Design review of a minibinder against bacterial cytidylate kinase

The target is bacterial cytidylate kinase: MKKCIITIGRQCGSGGHTIGKAVAEQLGVPFYDKKLVQIVAERSGLSAETVKREGEYSSTSLFNSVSTRGYSAYNASQRHDMVLPDQINAYQTELIKELAEKGSCVIVGRCADYILQDRHDCLHIFISGALTDRISRVIAEHGIAPATAESHVKSRDKKRGDYYKHITDHKWGLAENYDLCLNSSKLGIDRCVEIICNYCKSQ

The starting binder is: SNAYQKKIFRLQEEDRYAEARKVLYEYAKELVEEYRNSDDKEKVKRQIELMVYLFAELFEDLPDDIKEKVESIL

Predicted starting complex, target first:
Amino acid sequence: MKKCIITIGRQCGSGGHTIGKAVAEQLGVPFYDKKLVQIVAERSGLSAETVKREGEYSSTSLFNSVSTRGYSAYNASQRHDMVLPDQINAYQTELIKELAEKGSCVIVGRCADYILQDRHDCLHIFISGALTDRISRVIAEHGIAPATAESHVKSRDKKRGDYYKHITDHKWGLAENYDLCLNSSKLGIDRCVEIICNYCKSQ
Amino acid sequence: SNAYQKKIFRLQEEDRYAEARKVLYEYAKELVEEYRNSDDKEKVKRQIELMVYLFAELFEDLPDDIKEKVESIL
Repeated sequence: MKKCIITIGRQCGSGGHTIGKAVAEQLGVPFYDKKLVQIVAERSGLSAETVKREGEYSSTSLFNSVSTRGYSAYNASQRHDMVLPDQINAYQTELIKELAEKGSCVIVGRCADYILQDRHDCLHIFISGALTDRISRVIAEHGIAPATAESHVKSRDKKRGDYYKHITDHKWGLAENYDLCLNSSKLGIDRCVEIICNYCKSQ
Repeated sequence: SNAYQKKIFRLQEEDRYAEARKVLYEYAKELVEEYRNSDDKEKVKRQIELMVYLFAELFEDLPDDIKEKVESIL
């Protein structure tokens, strides 16, 4: 199989993580989702030991812009320009480029489609799904209360979109950003995996 | 705290989201308590900031009581 780097953007509850993991397993390649965050933290010096250092003291941490109102707390439209510190962003970008150089892999989120957009050995995927299906999936798989599940899904998508817009100045989920957009509600998880794997093998 | 982080990342990789959320809850609770008792509150505040950064989406899924306590510190 030729080298194939697969990037996966996804709506909350669309099954994008599950699809990405299954693709990585079937192709026998590394899978980067939450592990990517851990590696970035280690390289950027975001450990508790680094936070103790006087050099990052000055009453503000390198996370000041990502405090309680950071990723999880932000309604991004009101808090405009939520920015990971430039140093963290640089480490994340360099890591994604390094992983792409090393070999075939699957990378979920983190604007990897934008970061790797000029390469010719990538497949940039976006996974969408019907809202009702995505709501059901977060209830079943993440234990989200039914009464709040719809707002949870919409809020998560908005935060992902605002992060993407901030980093790339492009609209998240817009079809022109990707090589292939798949509706998991229509196709099912297994069919999405099959389509992605077959494309990579035909290259 | 590093032990918590490592455990949460492993549970997430294994798609054990409910367990990861429980561990994050205990981690947050421990840091909030440490903040209240600490002579160096800025140091603990930075540790809380790191926790929120590393586990932002999972943190959103925690009960409101702990989220409000964390937000009041930050």

All structures here are computed, and each reported effect reflects how a prediction rates the interface rather than anything measured.

Trial 1 makes two changes in the binder, E13Y/E60P. Glu13, in helix 1, hydrogen bonds through its backbone to target Lys21, and Glu60, in helix 4, forms salt bridges with target Arg156 and Lys159. The pair is predicted to diminish binding greatly, so the starting design remains the current lead. The variant cannot be placed reliably on the target. Proline removes a complementary charge and may distort the helix, but its effect cannot be separated from that of the tyrosine.

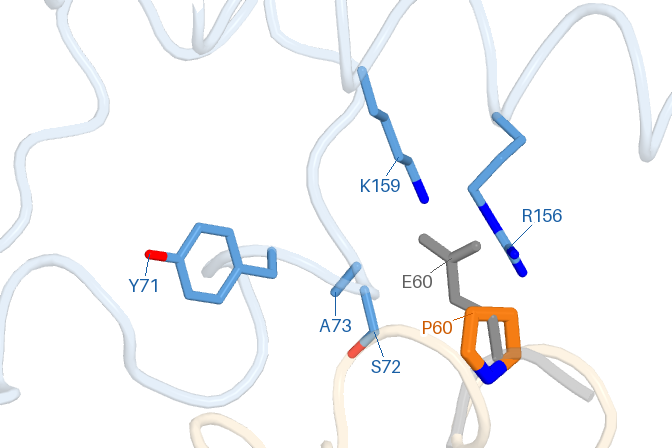
E60P is overlaid on the earlier pose, with the old side chain gray, the new one orange, and target residues including Arg156 and Lys159 blue. Here and below, any dashes link polar atoms that lie close in one sampled model; the description keeps to bonds found in a majority of the models.

Trial 2 combines A56L/V70N. Binder Ala56, in helix 4, only grazes target Tyr71, while Val70, in helix 5, has no lasting target partner. Predicted binding is sharply diminished, and neither change is kept. No dependable arrangement of the complex emerges. Leucine may crowd the interface, or asparagine may disturb the binder's own hydrophobic packing.

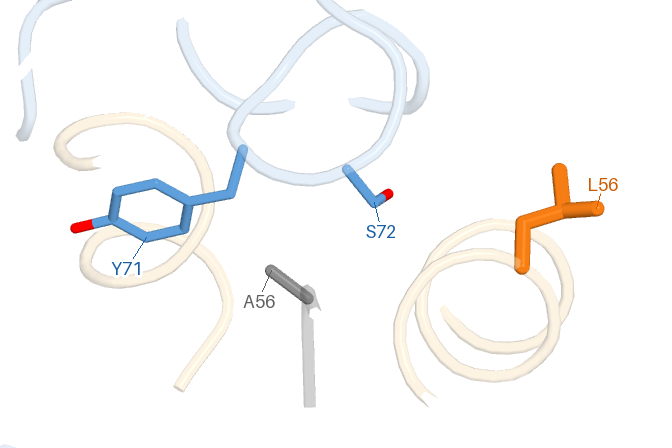
A56L is laid onto the earlier pose beside target Tyr71 and Ser72.

Trial 3, E49Q, neutralizes a glutamate in binder helix 3 that lightly brushes target Ser61 and Phe63. Binding is predicted to be about unchanged, and the glutamate stays. The binder shifts, and Gln49 finds no consistent contact, suggesting that this charge contributes little in the starting design.

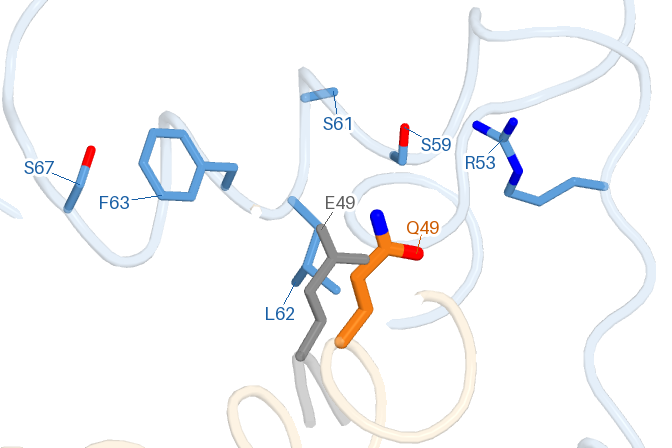
E49Q is shown with target residues including Ser61, Leu62 and Phe63.

Trial 4, Y53H, replaces a helix 3 tyrosine that rests against target Leu46 and Ile88. The change is predicted to boost binding and gives the current lead. His53 keeps the contact with Ile88, while the binder moves and its Arg46 leaves target Val51. The smaller ring may seat more comfortably on this hydrophobic patch, though the contacts alone do not explain the gain.

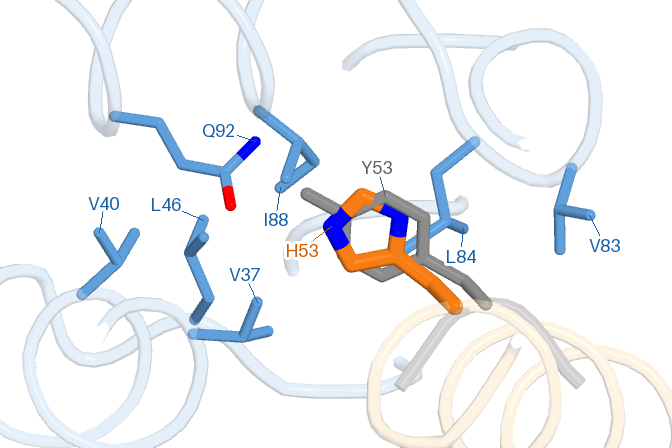
Y53H appears among target residues including Leu46, Leu84 and Ile88.

Trial 5, D15Q, alters the loop after helix 1, where binder Asp15 hydrogen bonds to target His17 and forms a salt bridge with target Lys21. It is predicted to diminish binding severely and is dropped. The binder's placement becomes uncertain. Glutamine is longer and uncharged, so it probably cannot replace a short carboxylate that serves both partners.

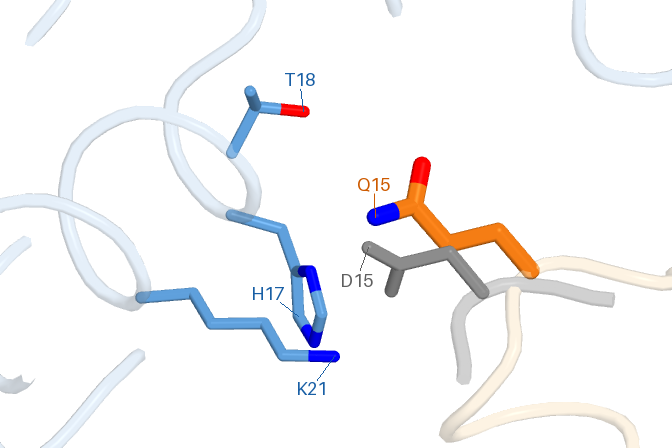
D15Q is shown near target His17, Thr18 and Lys21.

Trial 6, H53M, puts a flexible, nonpolar side chain in place of the histidine lying against target Ile88. Modelled binding is greatly diminished, and His53 stays. The prediction yields no trustworthy contacts for methionine. Since both tyrosine and histidine support a defined complex, ring shape may matter more here than hydrophobicity alone.

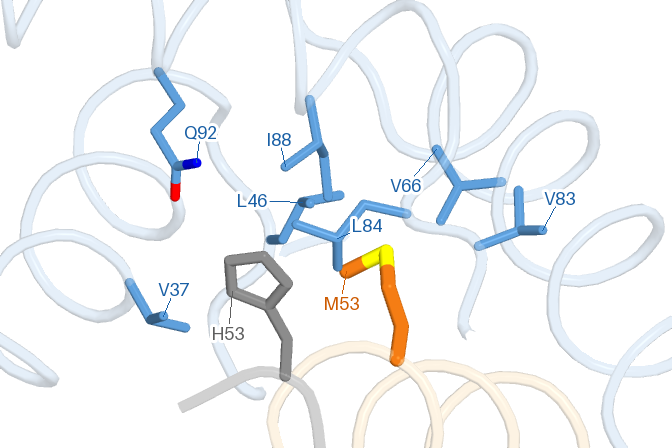
H53M is drawn with target residues including Leu46, Leu84 and Ile88.

Trial 7, E13L, changes the helix 1 glutamate whose backbone bonds to target Lys21. Leucine is predicted to diminish binding by a large margin and is not kept. The complex is left poorly defined. Leucine has the same backbone groups, so that bond does not readily explain the result. A polar side chain may be preferred, which would also fit the tyrosine variant in trial 1.

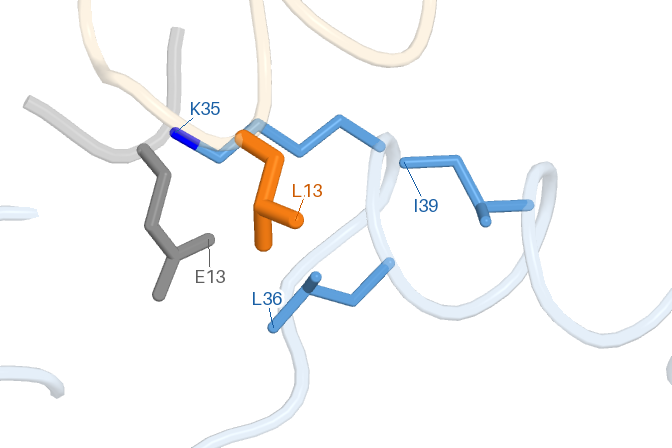
E13L is shown with target Lys35, Leu36 and Ile39.

Trial 8, R46E, reverses a charge in helix 3, where binder Arg46 now lies close to the similarly positive target Lys52. The reversal is predicted to diminish binding heavily, leaving the current lead in place. The variant has no reliable docking position. Simple charge pairing would favor glutamate beside lysine, so the known contacts do not account for this loss.

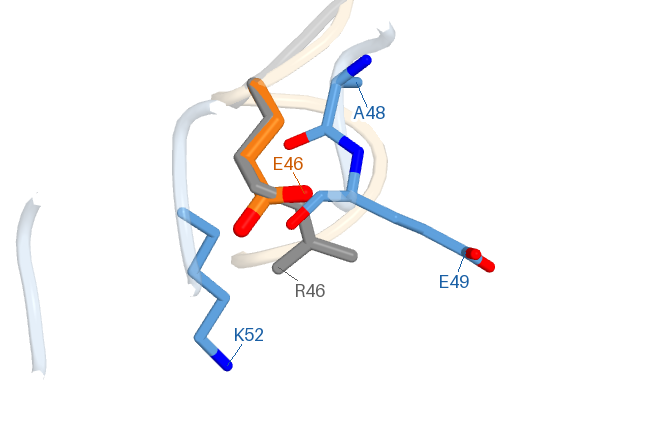
R46E is overlaid on the earlier pose near target Ala48, Glu49 and Lys52.

Trial 9, E13N/R46Y, replaces both the glutamate bonded to target Lys21 and the arginine beside target Lys52. Together they are predicted to boost binding, and both join His53 in the current lead. In a shifted pose, Asn13 hydrogen bonds to target Gln38, and Tyr46 lies against target Thr50 and Lys52. Binder Gln47 now touches target Ala48 and bonds to its backbone, while binder Glu49 meets target Leu84. Tyrosine plausibly trades repulsion for packing while asparagine keeps position 13 polar, but neither can be credited alone.

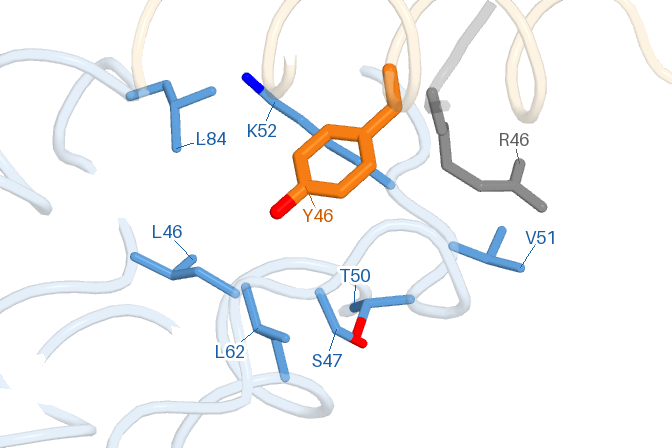
R46Y appears with target residues including Thr50, Val51 and Lys52.

Trial 10, S1M, changes the binder's first residue, a serine that hydrogen bonds to target Glu49. Predicted binding is boosted, and Met1 is carried into the current lead. It settles against target Ala41 and Glu42. Elsewhere, the backbone of binder Asn13 gains a hydrogen bond to target Lys21, and binder Tyr46 gains one to the backbone of target Leu46. The longer, nonpolar side chain may bury more surface and help steady the rest of the interface.

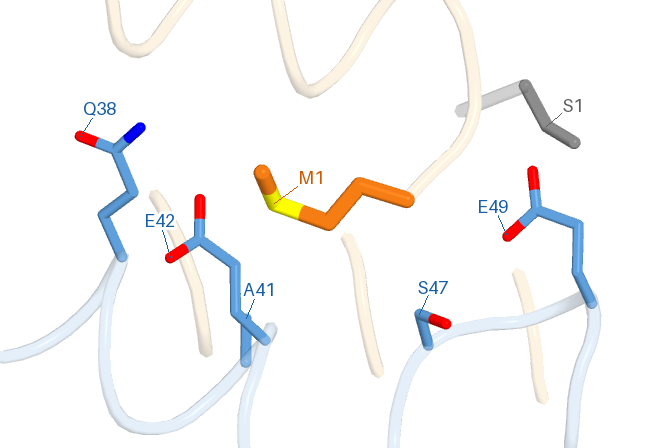
S1M is shown with the old binder laid onto the new pose, near target Ala41, Glu42 and Glu49.

Trial 11 pairs Q47F/E57Q. Binder Gln47, in helix 3, now only skims target Ala48 and Glu49. Binder Glu57, in helix 4, forms salt bridges with target Lys34, Arg156 and Arg160, and also meets Arg156 through packing and a backbone hydrogen bond. The combination is predicted to diminish binding drastically and is set aside. No clear binding mode remains. Losing the charge amid three basic residues is a plausible cause, although the bulky phenylalanine could also be responsible.

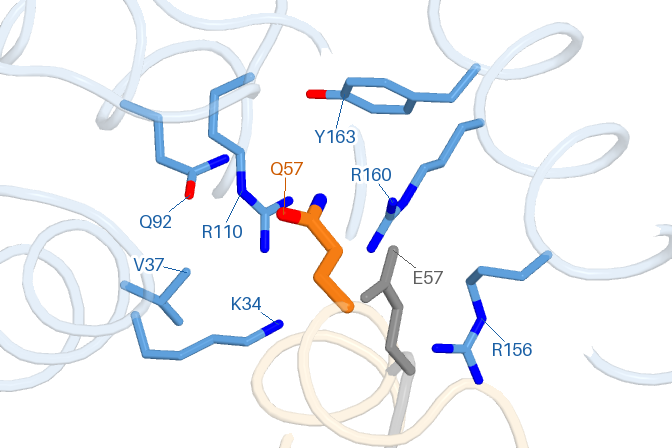
E57Q is laid onto the earlier pose among target residues including Lys34, Arg156 and Arg160.

Trial 12, D40Q, changes a binder loop aspartate that makes no persistent contact with the target. Predicted binding is essentially level, so Asp40 stays. Gln40 likewise finds no regular partner, and binder Tyr46 loses its contact with target Val51 at no evident cost. Position 40 probably lies outside the working interface.

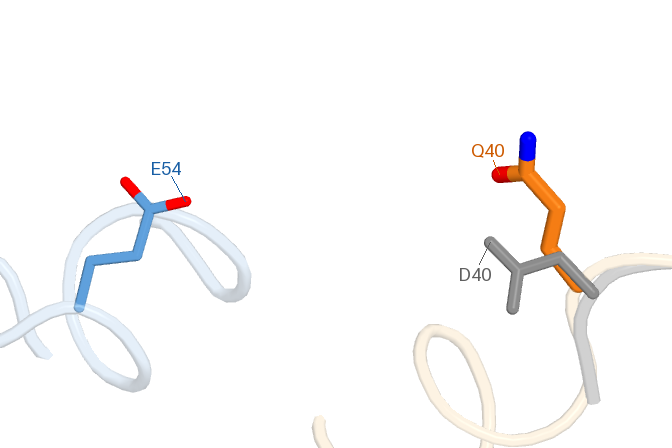
D40Q is drawn with target Glu54.

Trial 13, Y46L, replaces the binder tyrosine that rests on target Val51 and hydrogen bonds to the backbone of target Leu46. This is predicted to diminish binding, and Tyr46 is retained. The leucine still reaches Val51, but its side chain cannot make the hydrogen bond. The binder also shifts, so that its Asn13 loses the bond to target Lys21 and its Leu54 parts from target Val37. Tyrosine's ring and hydroxyl may together help hold the binder's orientation.

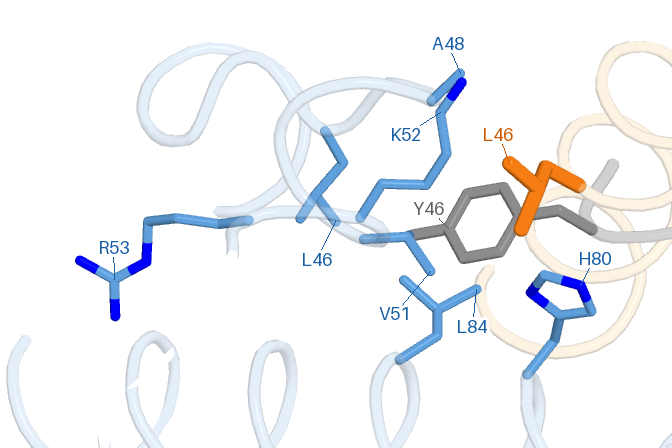
Y46L is shown with target residues including Leu46, Val51 and Lys52.

Trial 14, Q47V, changes only the helix 3 glutamine at the edge of target Ala48 and Glu49. Valine is predicted to diminish binding steeply and is discarded. Where the variant sits is unclear, and such light contacts do not explain so large a loss. A branched valine may weaken the helix, or the site may prefer a polar residue, which would also implicate the phenylalanine in trial 11.

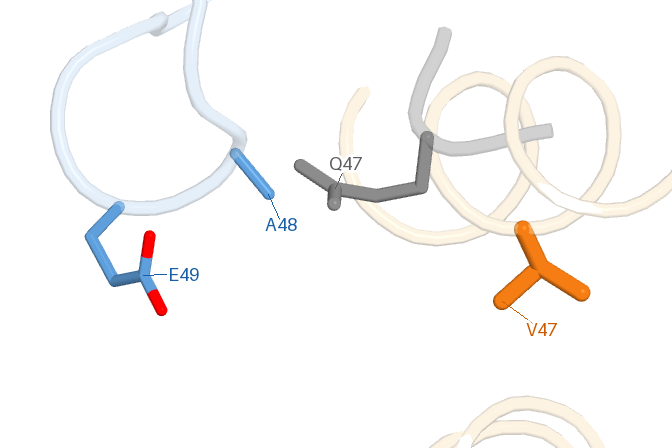
Q47V is overlaid on the earlier pose beside target Ala48 and Glu49.

Trial 15, Q12W, places tryptophan in helix 1, where binder Gln12 leans against target Lys34. Computed binding is greatly diminished, and the current lead stands. Trp12 still touches Lys34, but three other contacts disappear: binder Asn13 and Tyr17 lose their respective hydrogen bonds to target Lys21 and His17, and binder Leu54 leaves target Val37. The large ring probably keeps the surrounding surfaces from fitting closely.

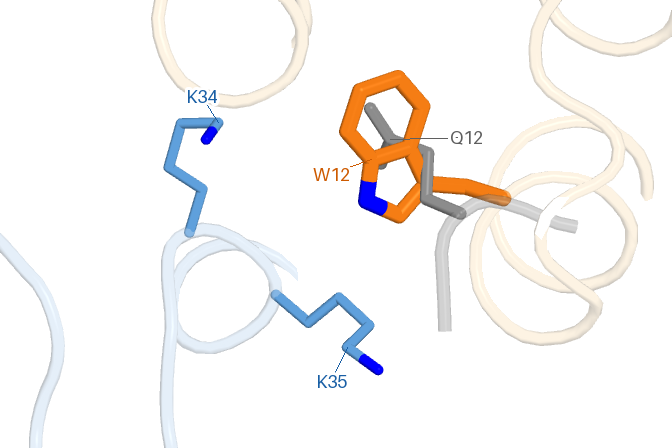
Q12W appears beside target Lys34 and Lys35.

The best design of the series comes from trial 10 and carries S1M/E13N/R46Y/Y53H. Its interface is modelled with confidence, and the changes together are predicted to boost binding greatly over the start.

Its sequence is: MNAYQKKIFRLQNEDRYAEARKVLYEYAKELVEEYRNSDDKEKVKYQIELMVHLFAELFEDLPDDIKEKVESIL

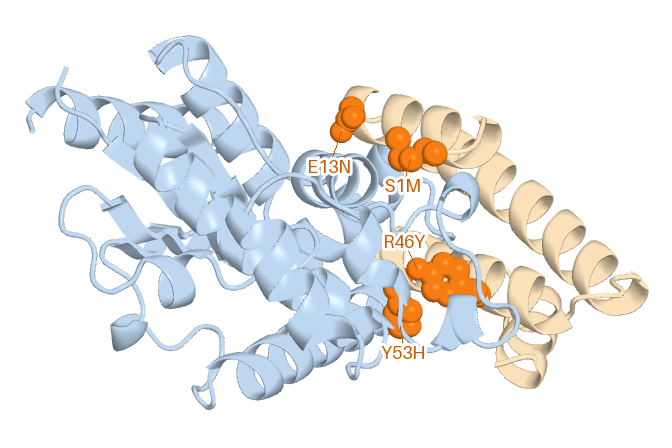
The final complex shows the target in pale blue and the binder in pale orange, with side chains that differ from the start as orange spheres.

The predictions favor a binder that meets this target's basic residues with acids. Asp15, facing target His17 and Lys21, has the most direct support. In helix 4, Glu57 pairs with target Lys34, Arg156 and Arg160, Glu60 with target Lys159, and Asp61 with target Arg156. These look worth keeping, although the first two are changed only alongside other residues and Asp61 is untested.

For packing, the predictions favor methionine at binder position 1 against target Ala41 and Glu42, tyrosine at 46 to reach both target Val51 and the nearby backbone, and histidine at 53, which ends up against target Leu84 and Pro85. Binder Phe9, Leu50 and Leu54 supply further hydrophobic contact, and Tyr17 and Arg21 engage target His142, though none of these is varied. Polar amides are favored at binder positions 12, 13 and 47.

The predictions argue against neutralizing Asp15, placing a bulky ring at 12, putting hydrophobic residues at 13 or 47, using glutamate or leucine at 46, and exchanging the ring at 53 for methionine. Glutamine at 40 or 49 makes little predicted difference in the designs where it is tried.